The site on this target, a DUF397 domain-containing protein from Jiangella, posed a problem of mixed chemistry. Its strands and loops set aromatic rings and small nonpolar side chains among charged groups and exposed backbone, so a binder had to cover greasy surface without leaving polar atoms short of partners. All structures and outcomes here came from computer prediction and may differ from real binding.

The target sequence: MSGQRTPDACPVKWCDETPADHFGRHRQYVGEVQFDGRQPVTSIHVGLEAPQDAARPVLVVTVAAARPSRYQAAELSWEQADELAAMLTGAGKRWRA

The starting binder, a nanobody: DVQLVESGGGLVQAGGSLRVSCAASGRTDSLYFMGWFRQAPGKEREFVAAILLGPRVTYYADSVKGRFTISRDSAKNTVYLQMNSLKPEDTAVYYCAADSSYEMDGESGADKIEYWGQGTQVTVSS

Computed backbone of the complex, before any changes:
């Protein structure tokens, strides 16, 4: 609803959850990479998160796996996120082209 | 400092359906994992289902896949377990579980769980 907001929209502008349901934690979905089942990892998820009173979000990367079911997540600082992005982009430019 | 309250248990005939809920309160902003374990008399507590609160990835024990669905309710700080096609072997006390760790083995993690509810009885008669 681009022209109208409900009264229960989260006051934190980057948060895409309602204030009543985010378990006191602001979140935004950024994206995910899906895997084809040839390995235990099923997805890599990237989201923004902040505790209720935090002014700025952190980036949370979660690796989810099956067989057995498990997960590992990490918070990245913005510097770490920039470094990772540069490594991924650099490798792609060098070897895909 | 996190409290978990289950509700919705009861007696149901085999083949029937039941929904149990777990409401979380207190310091819920640290939670990453919520889920359900169950314990039948004389048996160890076993994993049933879980959801990761951020990425919303869901996990299920093999014995319940296709019959049970875990979800979170965006309005209530609550997770639900919808249990369909119930069997007598599903009879157990169902415990809500929650954890703040960025790491969990969902199927073997009972010993690592930080927060438990008091449990709700589900009884499936033939």
């Amino acid at each position: 609803m681009s022209g109208q907001r409900t009264p229960d929209a989260c006051p934190v502008k980057w948060c895409d959850e309602t204030p009543a349901d985010h378990f006191g934690r602001h979140r935004q979905y950024v994206g995910e990479v899906q895997f084809d089942g040839r390995q235990p990892v099923t997805s890599i998820h990237v989201g923004l998160e902040a505790p209720q009173d935090a002014a700025r979000p952190v980036l949370v990367v979660t690796v989810a796996a099956a067989r057995p079911s498990r997960y590992q997540a990490a918070e990245l600082s913005w510097e770490q996120a920039d470094e990772l992005a540069a490594m991924l982009t650099g490798a792609g430019k060098r070897w895909r082209a | 400092d996190v409290q978990l309250v289950e509700s919705g248990g009861g007696l149901v005939q085999a083949g029937g359906s039941l929904r149990v809920s777990c409401a979380a309160s207190g310091r819920t902003d640290s939670l990453y994992f919520m889920g359900w374990f169950r314990q039948a008399p004389g048996k160890e507590r076993e994993f049933v289902a879980a959801i990761l609160l951020g990425p919303r990835v869901t996990y299920y024990a093999d014995s319940v896949k296709g019959r049970f669905t875990i979800s979170r309710d965006s309005a209530k700080n609550t997770v639900y377990l919808q249990m369909n096609s119930l069997k007598p072997e599903d009879t157990a006390v169902y415990y809500c579980a929650a954890d703040s760790s960025y790491e969990m083995d969902g199927e073997s993690g009972a010993d690592k769980i930080e927060y438990w509810g008091q449990g709700t009885q589900v009884t499936v008669s033939s």

Residues are numbered sequentially along each chain, not by an antibody scheme. In the starting model, the nanobody's CDR1 and nearby framework surrounded target F23, CDR2 lay across target H45 and A64, and CDR3 made backbone hydrogen bonds with target S69, Y71 and A73. Each step made one or two swaps in the running best.

## Step 1: Y59F

Computed against the starting design, Y59F in CDR2 was positive for binding. The tyrosine had touched target S69 and hydrogen-bonded to the backbone of R70. Phenylalanine gave up that bond but lay against target A64, S69, R70 and Y71. Removing the hydroxyl probably let the ring settle into a broader contact, outweighing small losses at binder positions 32 and 57. The swap was carried forward.

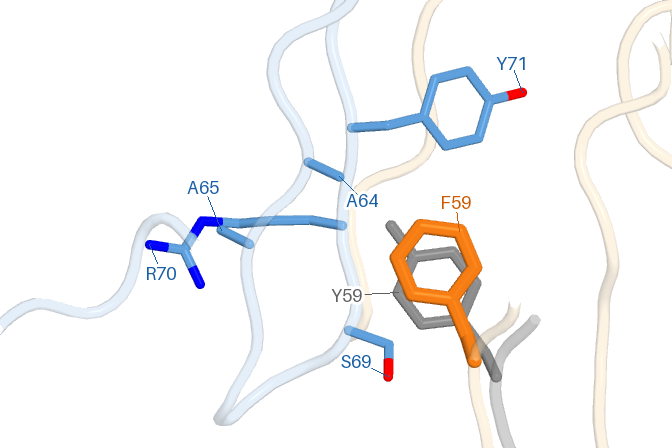
Y59F near target A64, S69, R70 and Y71, with the old side chain gray, the new one orange and target residues blue. Dashes in these pictures mark polar contacts in a single prediction; only those that persist from model to model count as bonds in the text.

## Step 2: P55A

Benchmarked against the running best, the P55A variant ranked lower for predicted binding. Alanine met target H45 and T62 just as proline had, and binder R56 even gained a salt bridge to target D16, so the contacts did not explain the drop. Proline restricts its own backbone and may have held CDR2 in a useful shape.

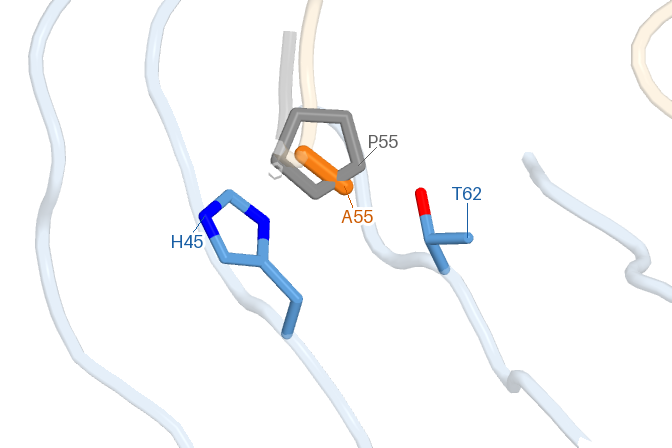
P55A beside target H45 and T62.

## Step 3: P55S and F59Q

With P55S and F59Q together, modelled affinity sank far below the running best. The model could not place this variant reliably, leaving no new contacts to interpret. Both CDR2 swaps traded a nonpolar ring for a polar group, one facing target H45 and T62, the other the patch around A64 and Y71. Their shares of the loss were unclear.

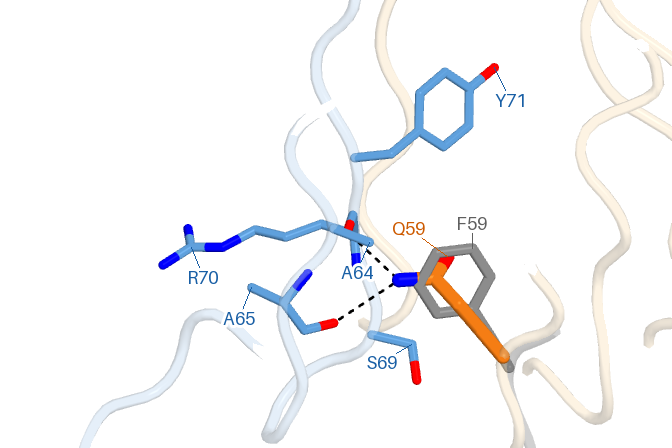
F59Q with target A64, S69, R70 and Y71.

## Step 4: Y32F and V57I

Relative to the running best, Y32F with V57I was predicted to make a better binder. In CDR1, F32 kept the tyrosine's contacts with target Y71 and A73 but lost V60 and a hydrogen bond to T62. In CDR2, valine had only grazed target S43 and A64, whereas the longer isoleucine rested on A64. A closer nonpolar fit may have helped, though neither swap was tested alone. Both were kept.

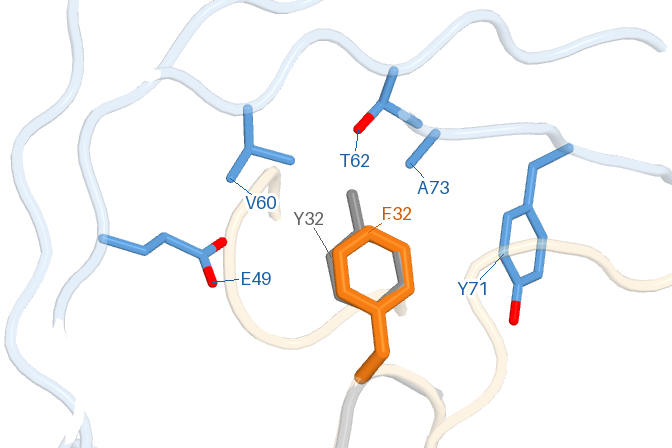
Y32F among target V60, T62, Y71 and A73.

## Step 5: P55S

Computed against the running best, P55S alone was negative for binding. Serine still touched target H45 but lost T62, and new contacts from binder F32 to target V60 and binder Y102 to target A74 did not compensate. As with alanine, the loss of proline's rigidity was a plausible cause.

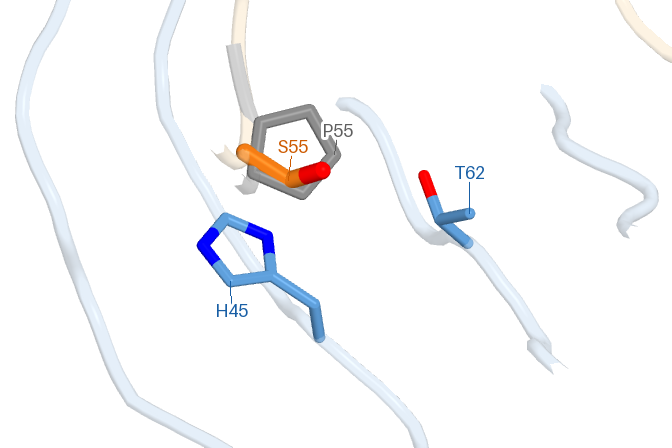
P55S next to target H45 and T62.

## Step 6: G54I

The G54I variant ranked far below the running best for predicted binding. Glycine in CDR2 had scarcely reached target R27 and E49, while isoleucine pressed against E49 and V60. Binder L53 and I57 also gained contacts, but binder T28 lost its hydrogen bond to the backbone of target F23. A branched side chain may have strained a turn suited to glycine. More contacts did not mean a better design.

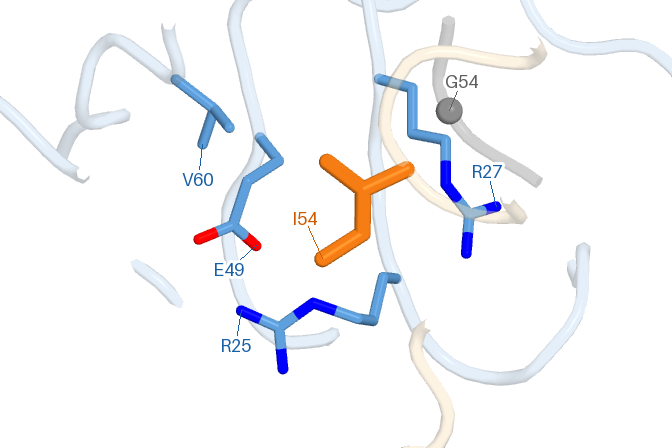
G54I amid target R25, R27, E49 and V60.

## Step 7: I113F

The I113F variant's expected affinity fell below the running best. Neither side chain at this CDR3 position touched the target consistently, so the interface offered no explanation. An indirect effect on the loop's shape was possible.

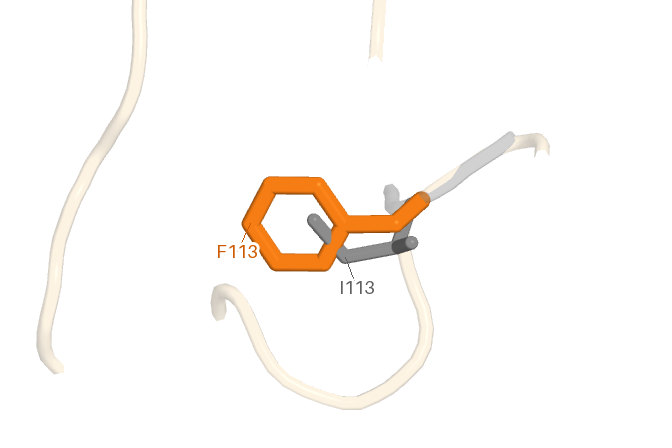
I113F, with no target residue close enough to be drawn.

## Step 8: P55S and I57Y

Relative to the running best, P55S with I57Y gave a much poorer binder in the model. S55 hydrogen-bonded to target H45 but left T62. Y57 kept target A64, reached H45 and hydrogen-bonded to T42. Meanwhile binder T28 and D29 lost their hold on target F23. P55S alone had cost less, suggesting that the bulky tyrosine added to the damage, perhaps by shifting the binder so that CDR1 pulled away.

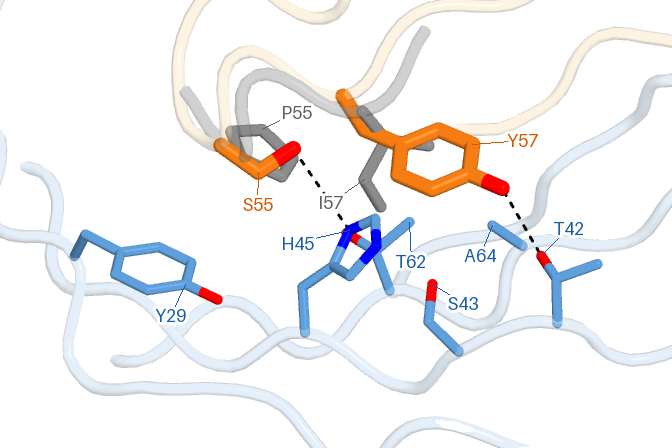
I57Y and P55S with target T42, S43, H45, T62 and A64.

## Step 9: I57F

For I57F, the computed effect on binding was negative. Isoleucine had rested on target A64 alone, while phenylalanine spread over S43, H45, T62 and A64. The wider contact did not explain the decline, but together with the tyrosine result it suggested that an aromatic ring was an awkward fit here.

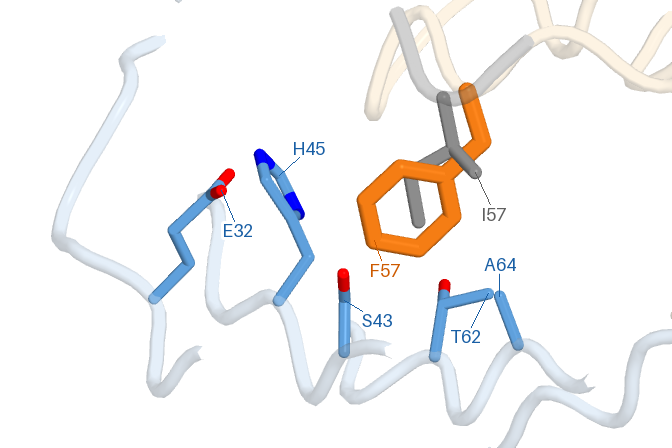
I57F near target S43, H45, T62 and A64.

## Step 10: F32W and G106Y

Benchmarked against the running best, the variant with F32W and G106Y ranked higher for predicted binding. Tryptophan kept target Y71 and A73 and extended to E49 and V60. In CDR3, Y106 preserved glycine's backbone hydrogen bond with target S69 and added contact with S69 and Y71. Binder D105 gained target P68, while binder P55 lost target T62. Covering more surface around target Y71 plausibly helped, although the credit could not be divided. Both swaps were carried forward.

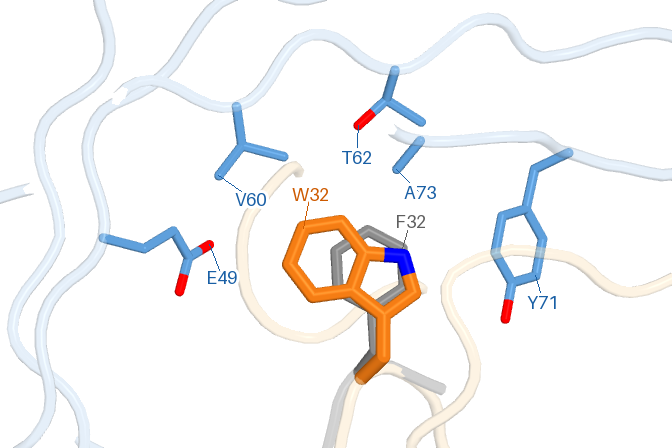
F32W with target E49, V60, Y71 and A73.

## Step 11: D29S and G54S

With D29S and G54S, predicted affinity dropped below the running best. In CDR1, S29 reproduced the aspartate's contact with target G24 and its backbone hydrogen bonds to F23 and R25. S54 drew closer than glycine to target R27 and hydrogen-bonded to E49. However, binder W32 lost target E49 and binder F59 lost target Y71, so the new bond may have come at its neighbours' expense.

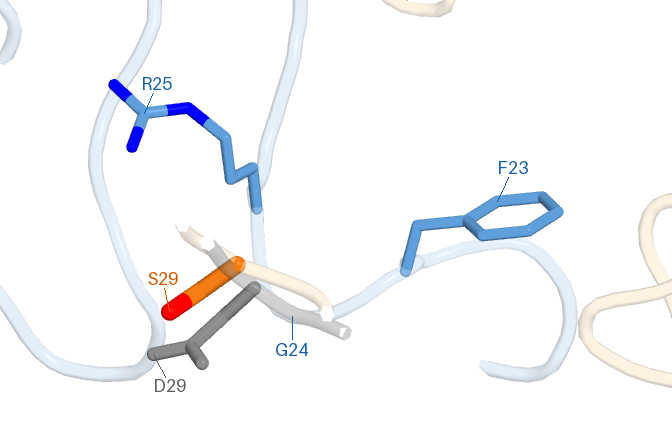
D29S alongside target F23, G24 and R25.

## Step 12: L52F and D105Y

L52F with D105Y was predicted to make a far poorer binder than the running best. L52 in CDR2 had leaned on target Y71, and D105 in CDR3 on target P68 and R70. No trustworthy arrangement of the new complex emerged. The larger rings might have crowded the interface, or the aspartate's charge near target R70 might have been missed.

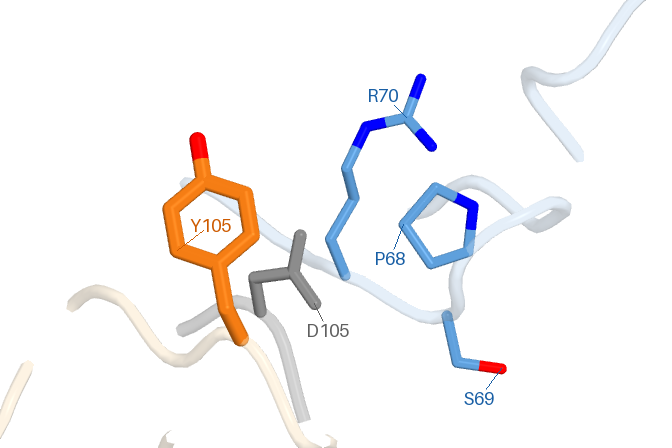
D105Y by target P68, S69 and R70.

## Step 13: F59Y and D105L

Computed against the running best, F59Y with D105L was strongly negative for binding. Y59 regained its hydrogen bond to the backbone of target R70 but lost the broad ring contact, reversing the first step. L105 touched target P68 and R70 as aspartate had, without the negative charge. Binder T28 also lost its bond to target F23, and binder F33 left target Y71. The tyrosine probably accounted for some of the decline, while leucine's part remained uncertain.

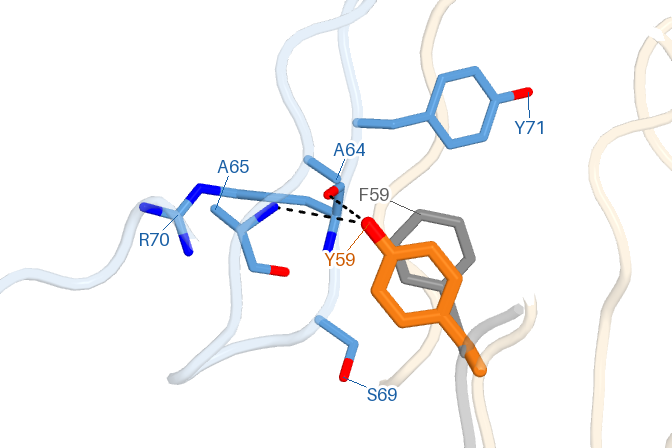
F59Y with target A64, S69, R70 and Y71.

## Step 14: G54S

On its own, G54S ranked lower than the running best for modelled binding. Serine again touched target R27 and hydrogen-bonded to E49, and again binder W32 lost target E49 and binder F59 lost target Y71. This swap could therefore account for the drop in step 11. With both serine and isoleucine faring worse, the position seemed to need glycine's small size or backbone freedom.

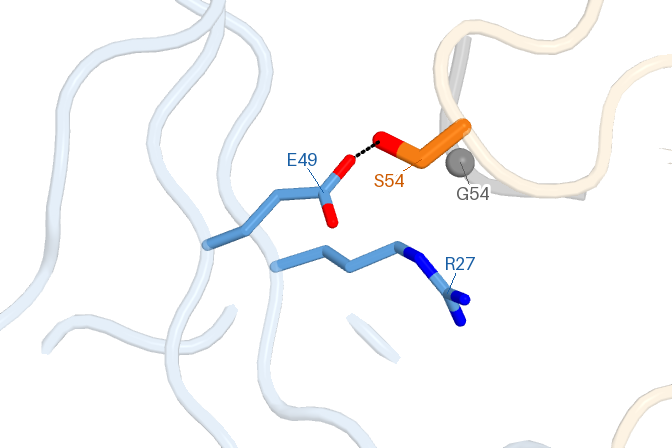
G54S beside target R27 and E49.

## Step 15: W32R

The W32R variant's predicted affinity stayed about level with the running best. Arginine lost target E49 and V60 but still lay against Y71 and A73, presumably through its long hydrocarbon stem. Binder F59 also lost target Y71. Tryptophan's extra reach thus looked dispensable, hinting that G106Y had mattered in step 10. With no gain, W32 was retained.

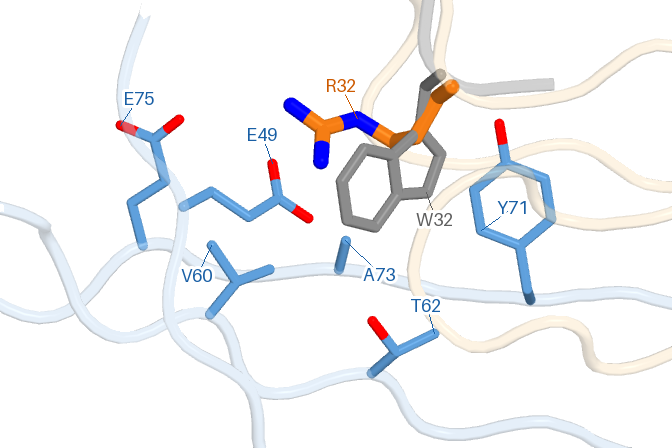
W32R among target E49, V60, Y71, A73 and E75.

## Step 16: L31Y and L53P

Relative to the running best, L31Y with L53P made a much weaker binder by prediction. Position 31 in CDR1 stayed peripheral, brushing target R25 before the swap and R25 and R27 afterwards. In CDR2, leucine had lain against target F23, but proline met R27 instead. Binder M34 and the backbone of D29 also let go of target F23. Disruption around that ring was a likely cause, though neither swap was isolated.

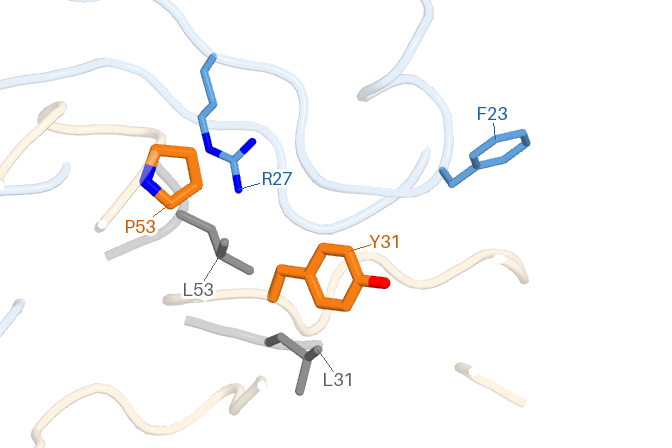
L53P and L31Y near target F23 and R27.

## Step 17: L53R and E107M

The computed outcome of L53R with E107M was strongly negative for binding. R53 gave up target F23 and placed a positive charge near the positive target R27. Binder T28, D29 and N77 all lost hydrogen bonds to the backbone of target F23. In CDR3, M107 touched target P68 just as glutamate had. The contacts pointed toward position 53, where both replacements abandoned target F23, but E107M could not be cleared.

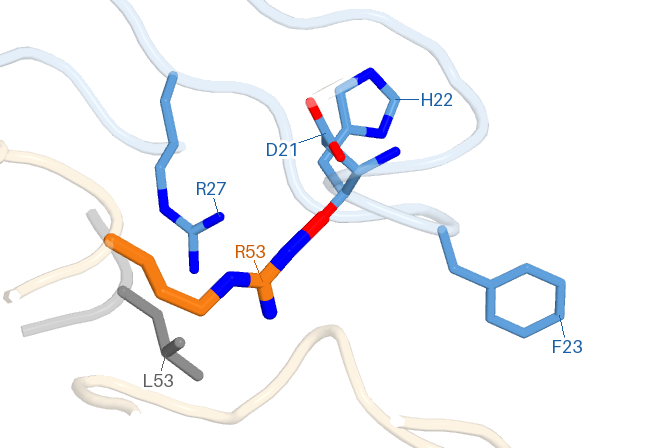
L53R with target D21, H22, F23 and R27.

## What the predictions favored

The best design overall came from step 10 and differed from the start by Y32W, V57I, Y59F and G106Y. Its predicted binding was far better than the starting design's, and its interface was modelled with confidence.

The final sequence: DVQLVESGGGLVQAGGSLRVSCAASGRTDSLWFMGWFRQAPGKEREFVAAILLGPRITFYADSVKGRFTISRDSAKNTVYLQMNSLKPEDTAVYYCAADSSYEMDYESGADKIEYWGQGTQVTVSS

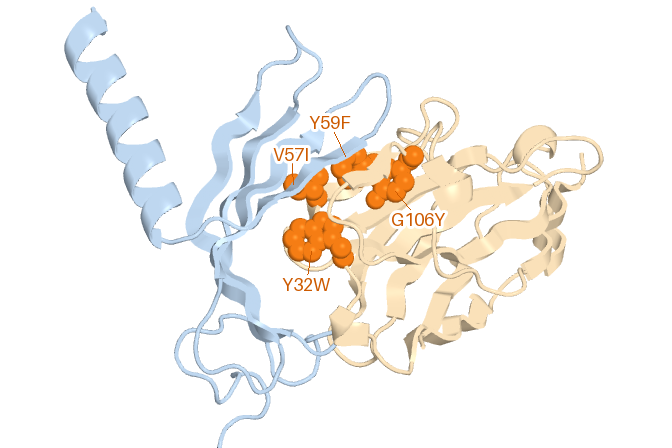
The whole final complex, with the target pale blue, the binder pale orange and side chains that differ from the start as orange spheres.

The predictions favored a binder that held two aromatic residues of the target. Target F23 was enclosed by binder T28, M34, L53, R72 and N77, with its backbone hydrogen-bonded to T28, D29 and N77. Several of the largest declines coincided with a loosening of this cluster. Target Y71 was covered by binder W32, F33, L52, F59, M104 and Y106. Backbone bonds from CDR3 to target S69, Y71 and A73, and salt bridges from binder R56 and R72 to target E17, completed the main interface.

On the binder, the models preferred phenylalanine to tyrosine at 59, a medium aliphatic side chain at 57, and glycine and proline at 54 and 55. The best design also had an aromatic ring at 106, while position 32 accepted tryptophan or arginine so long as it reached target Y71 and A73. Keeping L52, L53 and D105 looked prudent, though they were changed only in paired swaps. The predictions argued against rings at 57 or 113, positive charge beside target R27, and new contacts gained at the cost of the hold on target F23 or Y71.